The target is a haloacid dehalogenase from Betaproteobacteria.

Target sequence: MTNEYSIWLLPSTADTARLHNSIALLSSHLDGPVFAPHVTIQGDISTELAPLSHLLERLAACQAPLRWRVDGVESSEHFFRCLYLRLSLTPAFGLMQQATQAITRTATGLSPFPHLSLAYGEPHPHIAGLLGPLAEQFEGQELVFDQLAVCRSSKNVPIEQWCILESHSLSPAA

Starting minibinder sequence: SEAEAAFVREYGGMDDLEFGLNWLIVQARMGNPAAVDLLEWLLEQSSQLTPRWRRKFRRAIREAKAAA

Computed backbone of the complex, before any changes:
């Protein structure tokens, strides 16, 4: 049996509600799936759960909530980055990826840059017209991420079956 | 934060691996005990750290504990 986990950063409750509303509206408009808003540290992980849980406890104790600026709204031909918010580079994101990779022992599934997807799917002819309005809504804004989670999620798990298994609150600033 | 912004300006040309590891070292040197704990744990758990990075981690731990 292959474990199928992802390590996610989760937005604050307020930002989750706002982002989920956007994801739901875009799902309806583009005929695509609904999913929980998140930033992937590493996906498609087959490592056992216990080492991942221990990792997340230590990372969460080390890091304050991330106040993350949205650099833009982008699209691509990648199914899981069909339409997404690009987030600014932060050293905390790099740290989290390095620490996770130290446990998973592979670069497979590392997110190529900090992003939060708003829609998944194949390229869609309506996406170009969405970039301007979404940039007006999100670009230059700060989103707060305050939890690290291990989730059952991978490219091989149906999206409707994705679920958060554990979450750990990032420590408040001293 | 100002500290994060200053770090990005100084180190933003590094690849993601060096960027994050240097940030962890900086946090340990600034007195974050959870950062020291994570450094120690990564030394025990990771086979992915090069000898250069292991030496940097060990040095940062020694310096943080000496300052405590």
């Amino acid at each position: 049996m292959t474990n199928e986990y992802s390590i996610w950063l989760l937005p604050s409750t307020a930002d989750t509600a706002r982002l989920h509303n956007s994801i739901a509206l875009l799902s309806s408009h583009l005929d695509g799936p609904v999913f929980a808003p998140h930033v992937t540290i590493q996906g498609d992980i087959s490592t056992e759960l216990a080492p991942l849980s221990h990792l997340l406890e230590r990372l969460a104790a080390c890091q304050a909530p991330l106040r993350w600026r949205v650099d833009g709204v982008e699209s691509s031909e990648h199914f899981f980055r069909c339409l997404y918010l690009r987030l600014s580079l932060t050293p905390a994101f790099g740290l989290m990826q390095q620490a996770t990779q130290a446990i998973t022992r592979t670069a497979t599934g590392l997110s190529p840059f900090p992003h939060l997807s708003l829609a998944y799917g194949e390229p869609h002819p309506h996406i170009a017209g969405l970039l301007g309005p979404l940039a007006e809504q999100f670009e230059g804004q700060e989103l707060v991420f305050d939890q690290l989670a291990v989730c059952r999620s991978s490219k091989n798990v149906p999206i409707e079956q994705w679920c958060i298994l554990e979450s750990h609150s990032l420590s408040p600033a001293a | 934060s100002e500290a994060e912004a200053a770090f990005v300006r100084e180190y933003g040309g590094m690849d993601d691996l060096e960027f994050g590891l240097n940030w962890l070292i900086v946090q340990a040197r600034m007195g974050n005990p959870a950062a020291v704990d994570l450094l120690e744990w990564l030394l025990e758990q990771s086979s992915q750290l090069t000898p250069r990075w292991r030496r940097k981690f060990r040095r940062a731990i020694r310096e943080a504990k000496a300052a405590a």

All structures and binding effects described here are computed rather than measured, and the predictions may be mistaken.

Candidate 1, Q27H/L38M, ranks far lower than the starting design, which remains the parent sequence. In the parent, Q27 on binder helix 2 only grazes target C62, Q63 and L95, and L38 on helix 3 lightly touches target R58, L59 and C62. The candidate cannot be placed reliably on the target, so its contacts are unknown. A rigid imidazole or a longer, unbranched methionine may fit poorly near target C62, but the two effects cannot be separated.

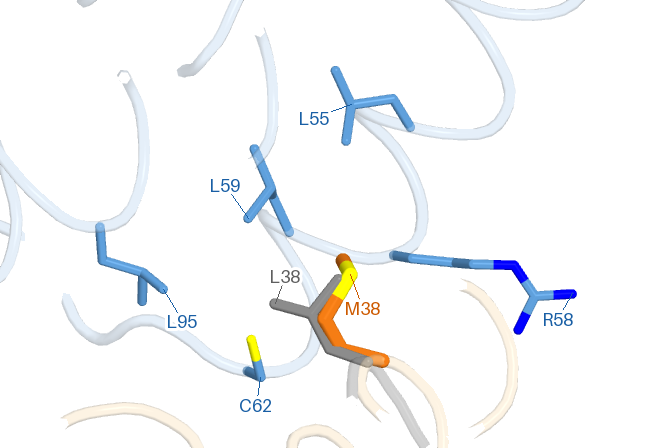
L38M near target L55, R58, L59, C62 and L95, with the old side chain in gray, the new one in orange and target residues in blue. The close-ups each come from a single predicted structure, whose polar contacts are dashed; a bond that most other predictions lack is treated as absent in the text.

Candidate 2 carries L38F/L42G and is far inferior by the score. Both mutations lie on binder helix 3, where L38 skims target R58, L59 and C62, and L42 rests against target A99. No dependable bound arrangement emerges. Phenylalanine may crowd the first site, while glycine removes a hydrophobic side chain from the second and tends to destabilize helices. Either could account for the drop, and neither is kept.

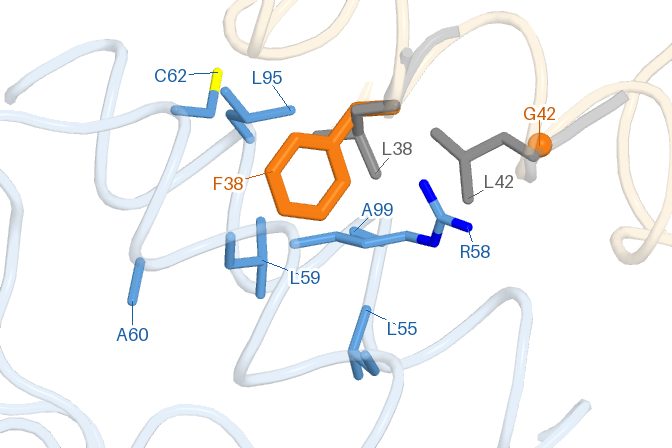
L38F/L42G overlaid on the parent's pose, near target residues including R58, L59, C62 and A99.

Candidate 3, Q27K/S47D, ranks far higher and becomes the parent sequence. Where binder Q27 made only glancing contacts, K27 hydrogen-bonds to the backbone of target C62 and lies against target L95. In the loop after helix 3, binder S47 hardly reached target R105, whereas D47 forms a salt bridge with it. Helix 3 also gains packing, with L38 against target R58 and L59, and L42 against target I103. Binder N32 loses its hydrogen bond to target C62, and binder F19 its packing with target L89. Both mutations make chemical sense, as lysine offers a hydrogen-bond donor on a long nonpolar stem and aspartate complements arginine's charge, but their shares of the gain are unknown.

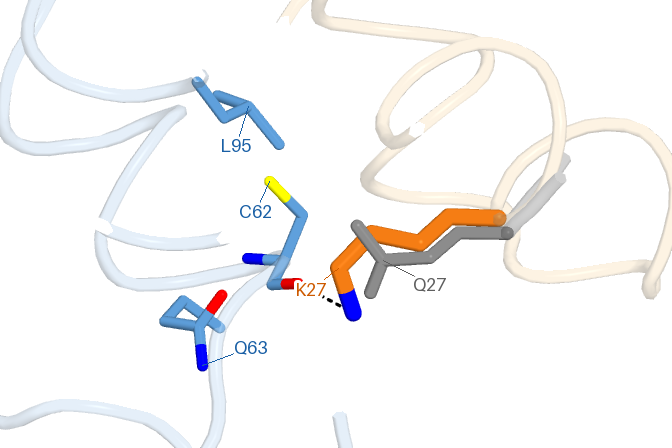
Q27K beside target C62, Q63 and L95.

With E18D alone, candidate 4 ranks about level with the parent sequence, which is retained. This binder residue sits in the loop before helix 2 and only brushes target Q98, whether as glutamate or as aspartate. Shortening the side chain by one methylene preserves the charge and adds no interaction here.

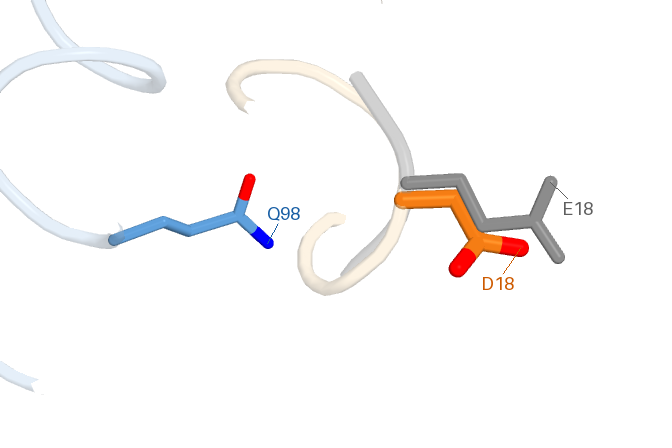
E18D next to target Q98.

Candidate 5 combines G20Y/Q48E and ranks far lower, so it is set aside. In the parent, G20 on binder helix 2 hydrogen-bonds through its backbone to target Q98, and binder loop residue Q48 lies against target A102 and R105. The candidate's position on the target is too uncertain to assign contacts. Glycine lets a helix approach very closely, so a tyrosine ring could plausibly force the surfaces apart, although this pair does not isolate that effect.

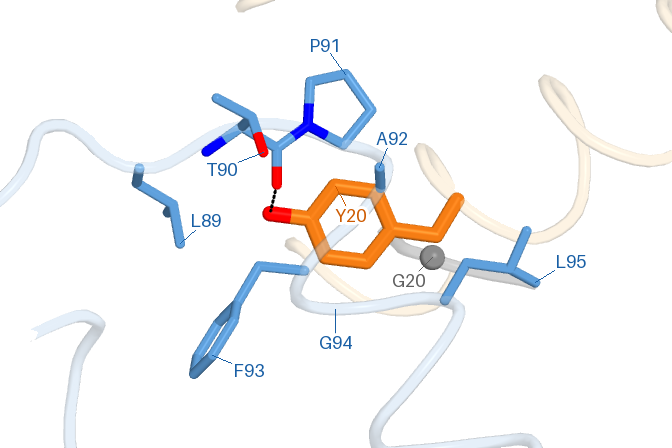
G20Y with the target stretch from L89 to L95.

E18A/Q48E, candidate 6, is also far inferior to the parent sequence by the score and is dropped. Binder E48 meets target A102 and R105 just as Q48 did. A18 gives up the light touch of E18 on target Q98 and has no consistent partner, and the backbone hydrogen bond from binder G20 to Q98 disappears. The visible losses cluster around target Q98, which suggests that alanine unsettles the binder loop there, though the new charge at position 48 could contribute.

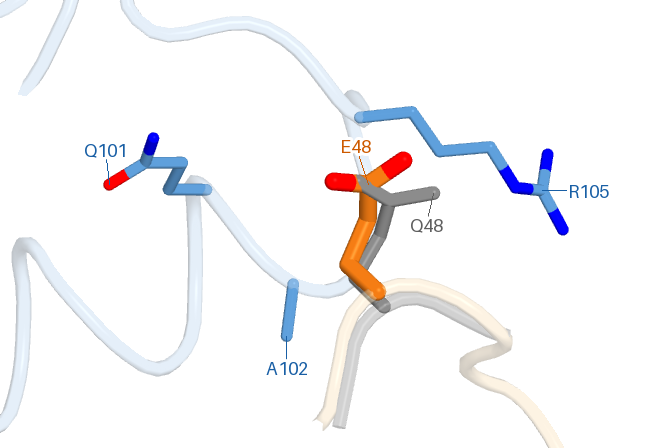
Q48E with target Q101, A102 and R105.

Candidate 7, E18D/W23Y, ranks higher, and both mutations pass into the parent sequence. Binder D18 now hydrogen-bonds to target Q98, which E18 only grazed. On helix 2, Y23 keeps the tryptophan's contacts with target P91 and L95 and adds A92, while binder M14 gains packing against target L89, T90 and P91. The smaller ring may let this end of the binder settle closer. Since E18D alone changed little on the same parent, the gain appears to need W23Y, either by itself or together with D18.

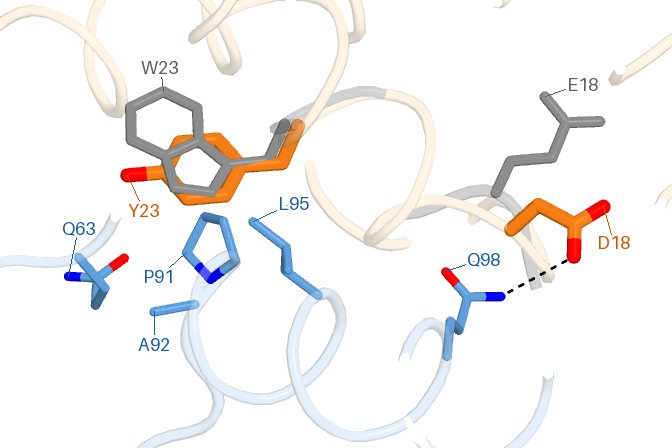
W23Y and E18D with target Q63, P91, A92, L95 and Q98.

Candidate 8 introduces G20H/N32Y and falls far below the parent sequence in rank. In the parent, the backbone of binder G20 bonds to target Q98, and N32, in the loop between helices 2 and 3, has only slight contact with target C62 and A174. The candidate yields no trustworthy complex and is not kept. This is a second large drop with a ring in place of G20, consistent with a lack of room there, but a cost from N32Y cannot be excluded.

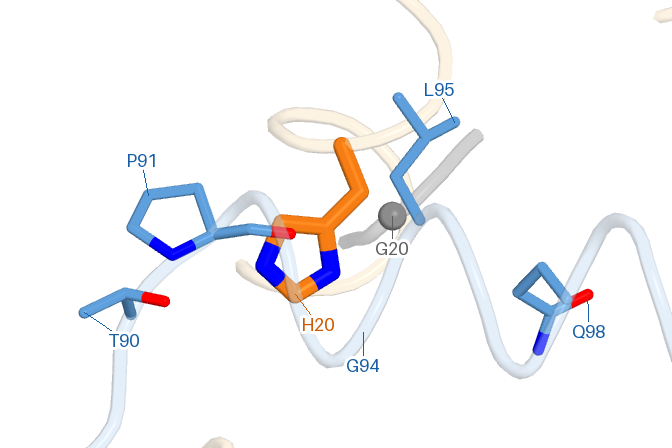
G20H among target T90, P91, G94, L95 and Q98.

By the score, candidate 9, L24F/L38F, is far inferior, and both leucines stay. Binder L24 on helix 2 normally sits against target L95, and L38 on helix 3 against target R58 and L59. With two phenylalanines, the binder has no reliable placement. The mutations preserve hydrophobic character, so size and shape are the likelier problem: two rigid rings may overfill the space between the binder and these target helices.

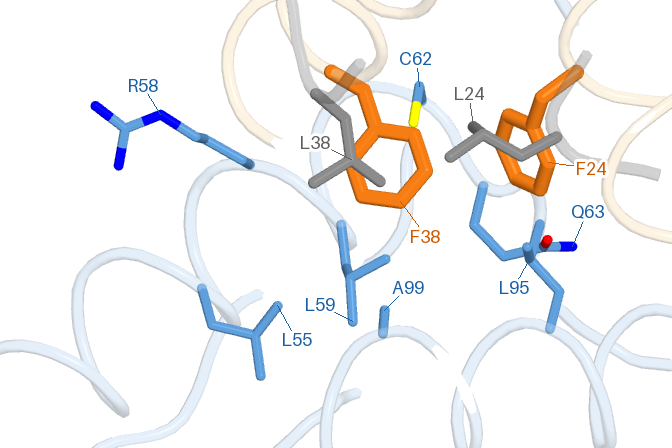
L38F and L24F near target residues including R58, L59, C62, L95 and A99.

Candidate 10, D18T/D47E, ranks lower and is not carried forward. Binder E47 retains the salt bridge to target R105, and T18 hydrogen-bonds to target Q98 through its backbone, replacing the bond made by D18. Nearby contacts shift as well. Binder L17 loses its backbone hydrogen bond to Q98 and leans on target L89, F93 and G94, while binder M14 and F19 both lose their packing with L89. This rearrangement may be the cost, although the longer, more flexible acid at position 47 could also matter.

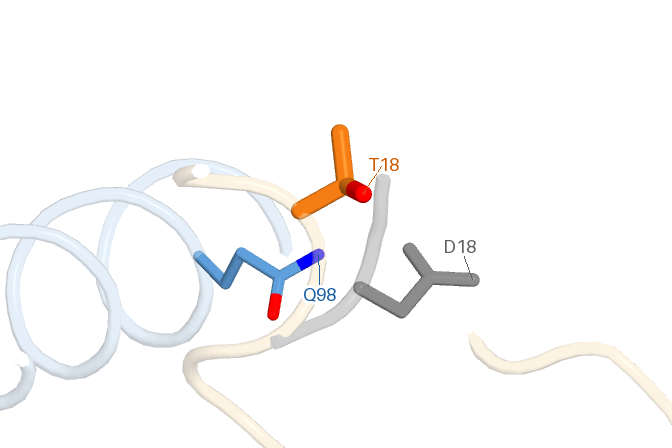
D18T beside target Q98.

Q48E by itself, candidate 11, leaves the ranking essentially unchanged, and the parent sequence keeps Q48. The binder's glutamine contacts target A102 and R105, whereas glutamate lies against R105 only and forms no salt bridge despite its charge. This tolerance points toward G20Y and E18A as the main liabilities in candidates 5 and 6, with the caveat that those were built on an earlier parent.

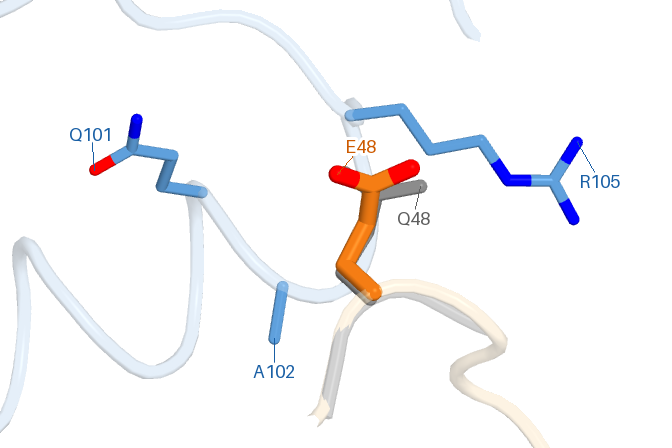
Q48E alongside target Q101, A102 and R105.

Candidate 12, L17P, is superior by the score and takes over as the parent sequence. In the binder loop before helix 2, L17 made a backbone hydrogen bond to target Q98, which P17 scarcely touches. Binder L38 also loses its packing against target L59. The contacts therefore do not explain the gain. One possibility is that proline, by restricting backbone motion, holds the loop in a shape suited to the target.

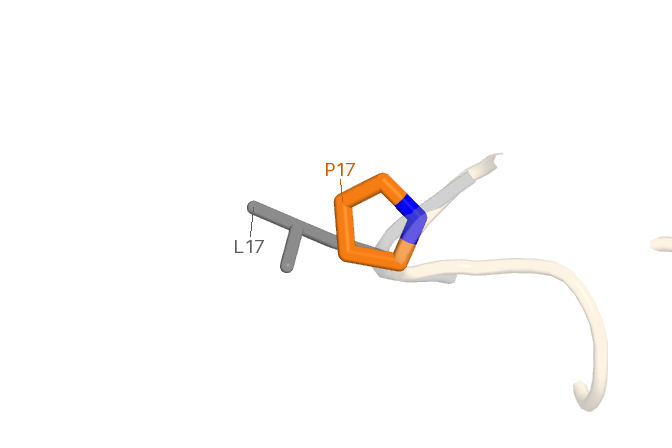
L17P, with no target residue close enough to be drawn.

Candidate 13 pairs Y23M/L24F on binder helix 2 and ranks far lower, leaving the parent sequence as it is. Y23 covered target P91, A92 and L95, but M23 reaches only L95. F24 touches more than leucine did, adding target L59, C62 and A99 to L95. Meanwhile, binder F7 loses its contact with target P91, and binder D18 its hydrogen bond to target Q98. The missing ring at 23, a wedging effect of the new ring at 24, or both may be responsible. Extra contacts at one position evidently need not improve the whole interface.

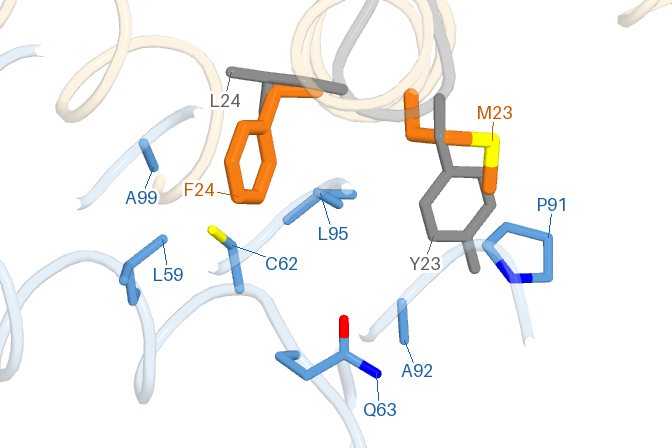
Y23M/L24F with target L59, C62, Q63, P91, A92, L95 and A99.

Candidate 14, D37W, is neither clearly superior nor inferior by the score. On binder helix 3, the salt bridge from D37 to target R58 gives way to an indole lying across target E57, R58 and A61, and binder L38 regains its contact with target L59. The added packing seems roughly to offset the lost charge pair. The parent sequence keeps D37.

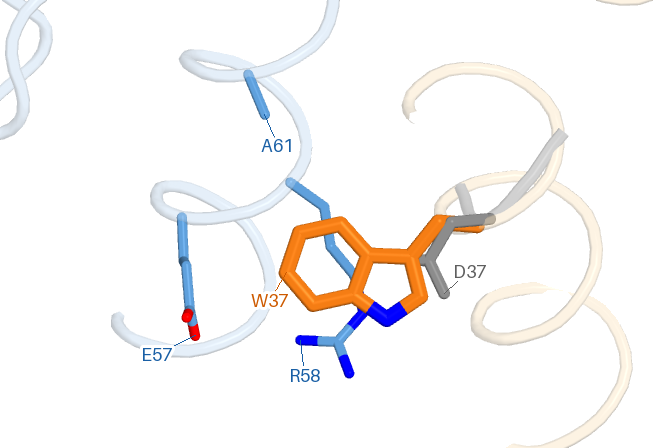
D37W beside target E57, R58 and A61.

With F7N/N32D, candidate 15 ranks lower and is discarded. F7 on binder helix 1 rests on target P91, whereas N7 makes no lasting contact with the target. Binder N32 was marginal at target C62 and A174, and D32 merely grazes C62. Aromatic rings pack well against proline, so losing that pairing is the more apparent explanation, though the added charge at position 32 is not tested separately.

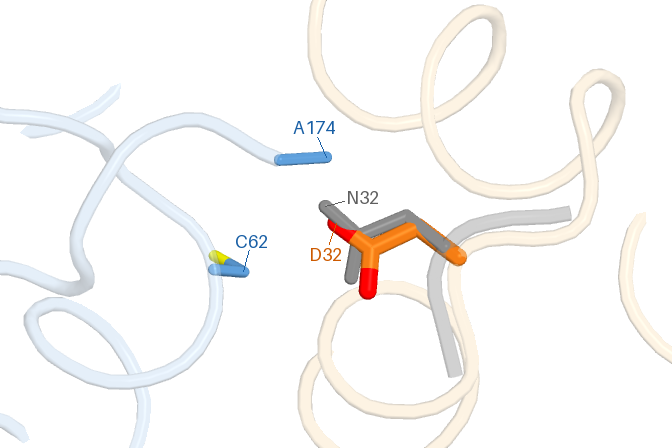
N32D with target C62 and A174.

Candidate 16, W41F, roughly ties with the parent sequence and is not adopted. On binder helix 3, phenylalanine contacts the same target residues as tryptophan: H54, L55, R58 and I103. Binder L38 also picks up target L59, and binder L42 picks up target A99. The smaller aromatic ring appears sufficient for this patch, perhaps helped by the neighboring leucines.

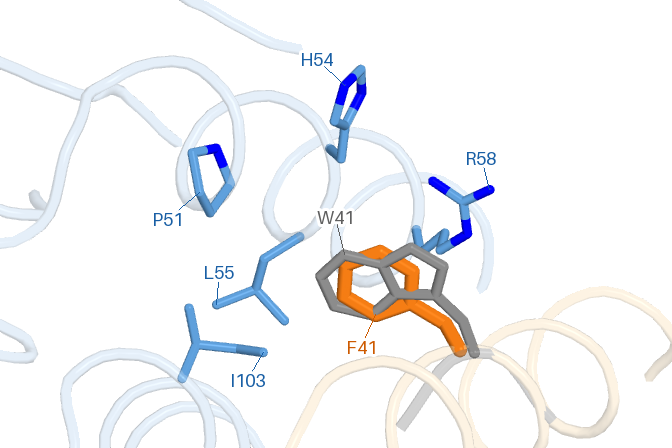
W41F among target P51, H54, L55, R58 and I103.

For candidate 17, F19Y, the rank is again about the same, so F19 stays. On binder helix 2, either ring lies against target L89, P91 and G94, and tyrosine adds a hydrogen bond to the G94 backbone. That bond brings no clear advantage, possibly because it only repays the cost of removing water from the polar groups.

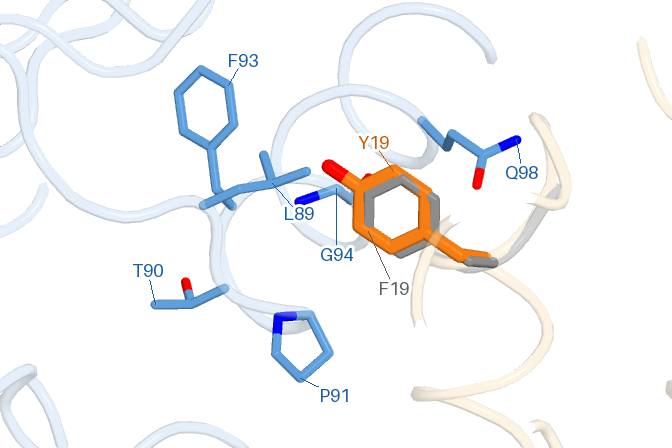
F19Y with target L89, T90, P91, F93, G94 and Q98.

The best design overall is candidate 12, which carries L17P/E18D/W23Y/Q27K/S47D relative to the start. It ranks far higher than the starting design, and its interface is predicted with confidence.

Final sequence: SEAEAAFVREYGGMDDPDFGLNYLIVKARMGNPAAVDLLEWLLEQSDQLTPRWRRKFRRAIREAKAAA

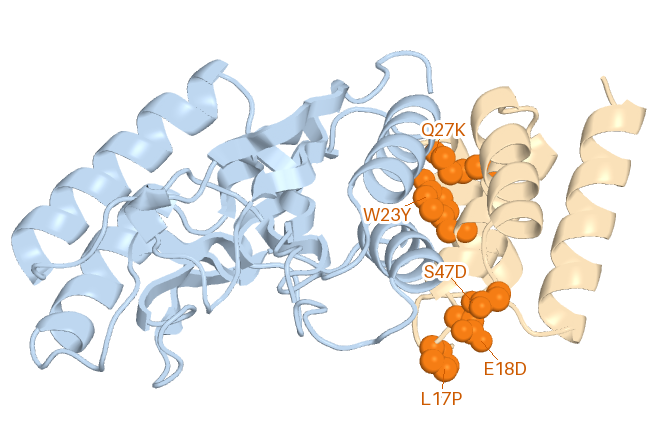
The whole final complex, with the target in pale blue, the binder in pale orange and the side chains that differ from the start as orange spheres.

The predictions favor a binder that covers the target's nonpolar helical surface and anchors it with polar contacts. Around target L89, P91 and L95, that means rings and other nonpolar side chains: binder F7, M14, phenylalanine or tyrosine at 19, tyrosine at 23 and leucine at 24. Along binder helix 3, A34 meets target A61 and C62, leucines 38 and 42 meet target R58 and I103, and either tryptophan or phenylalanine at 41 spans target H54, L55, R58 and I103.

Among the polar sites, target Q98 is best served by binder D18 and the backbone of G20 and L21, with proline favored at 17 despite little direct contact. Binder K27, reaching the target C62 backbone, and D47, facing target R105, are favored as a pair. Binder position 37 accepts aspartate or tryptophan, and 48 accepts glutamine or glutamate.

On the binder, the predictions argue against bulky residues at 20, phenylalanine at 24 or 38, glycine at 42, alanine or threonine at 18, and loss of the rings at 7 and 23, as well as the Q27H/L38M combination. Each of these warnings comes from paired mutations, so blame on any single position remains an inference.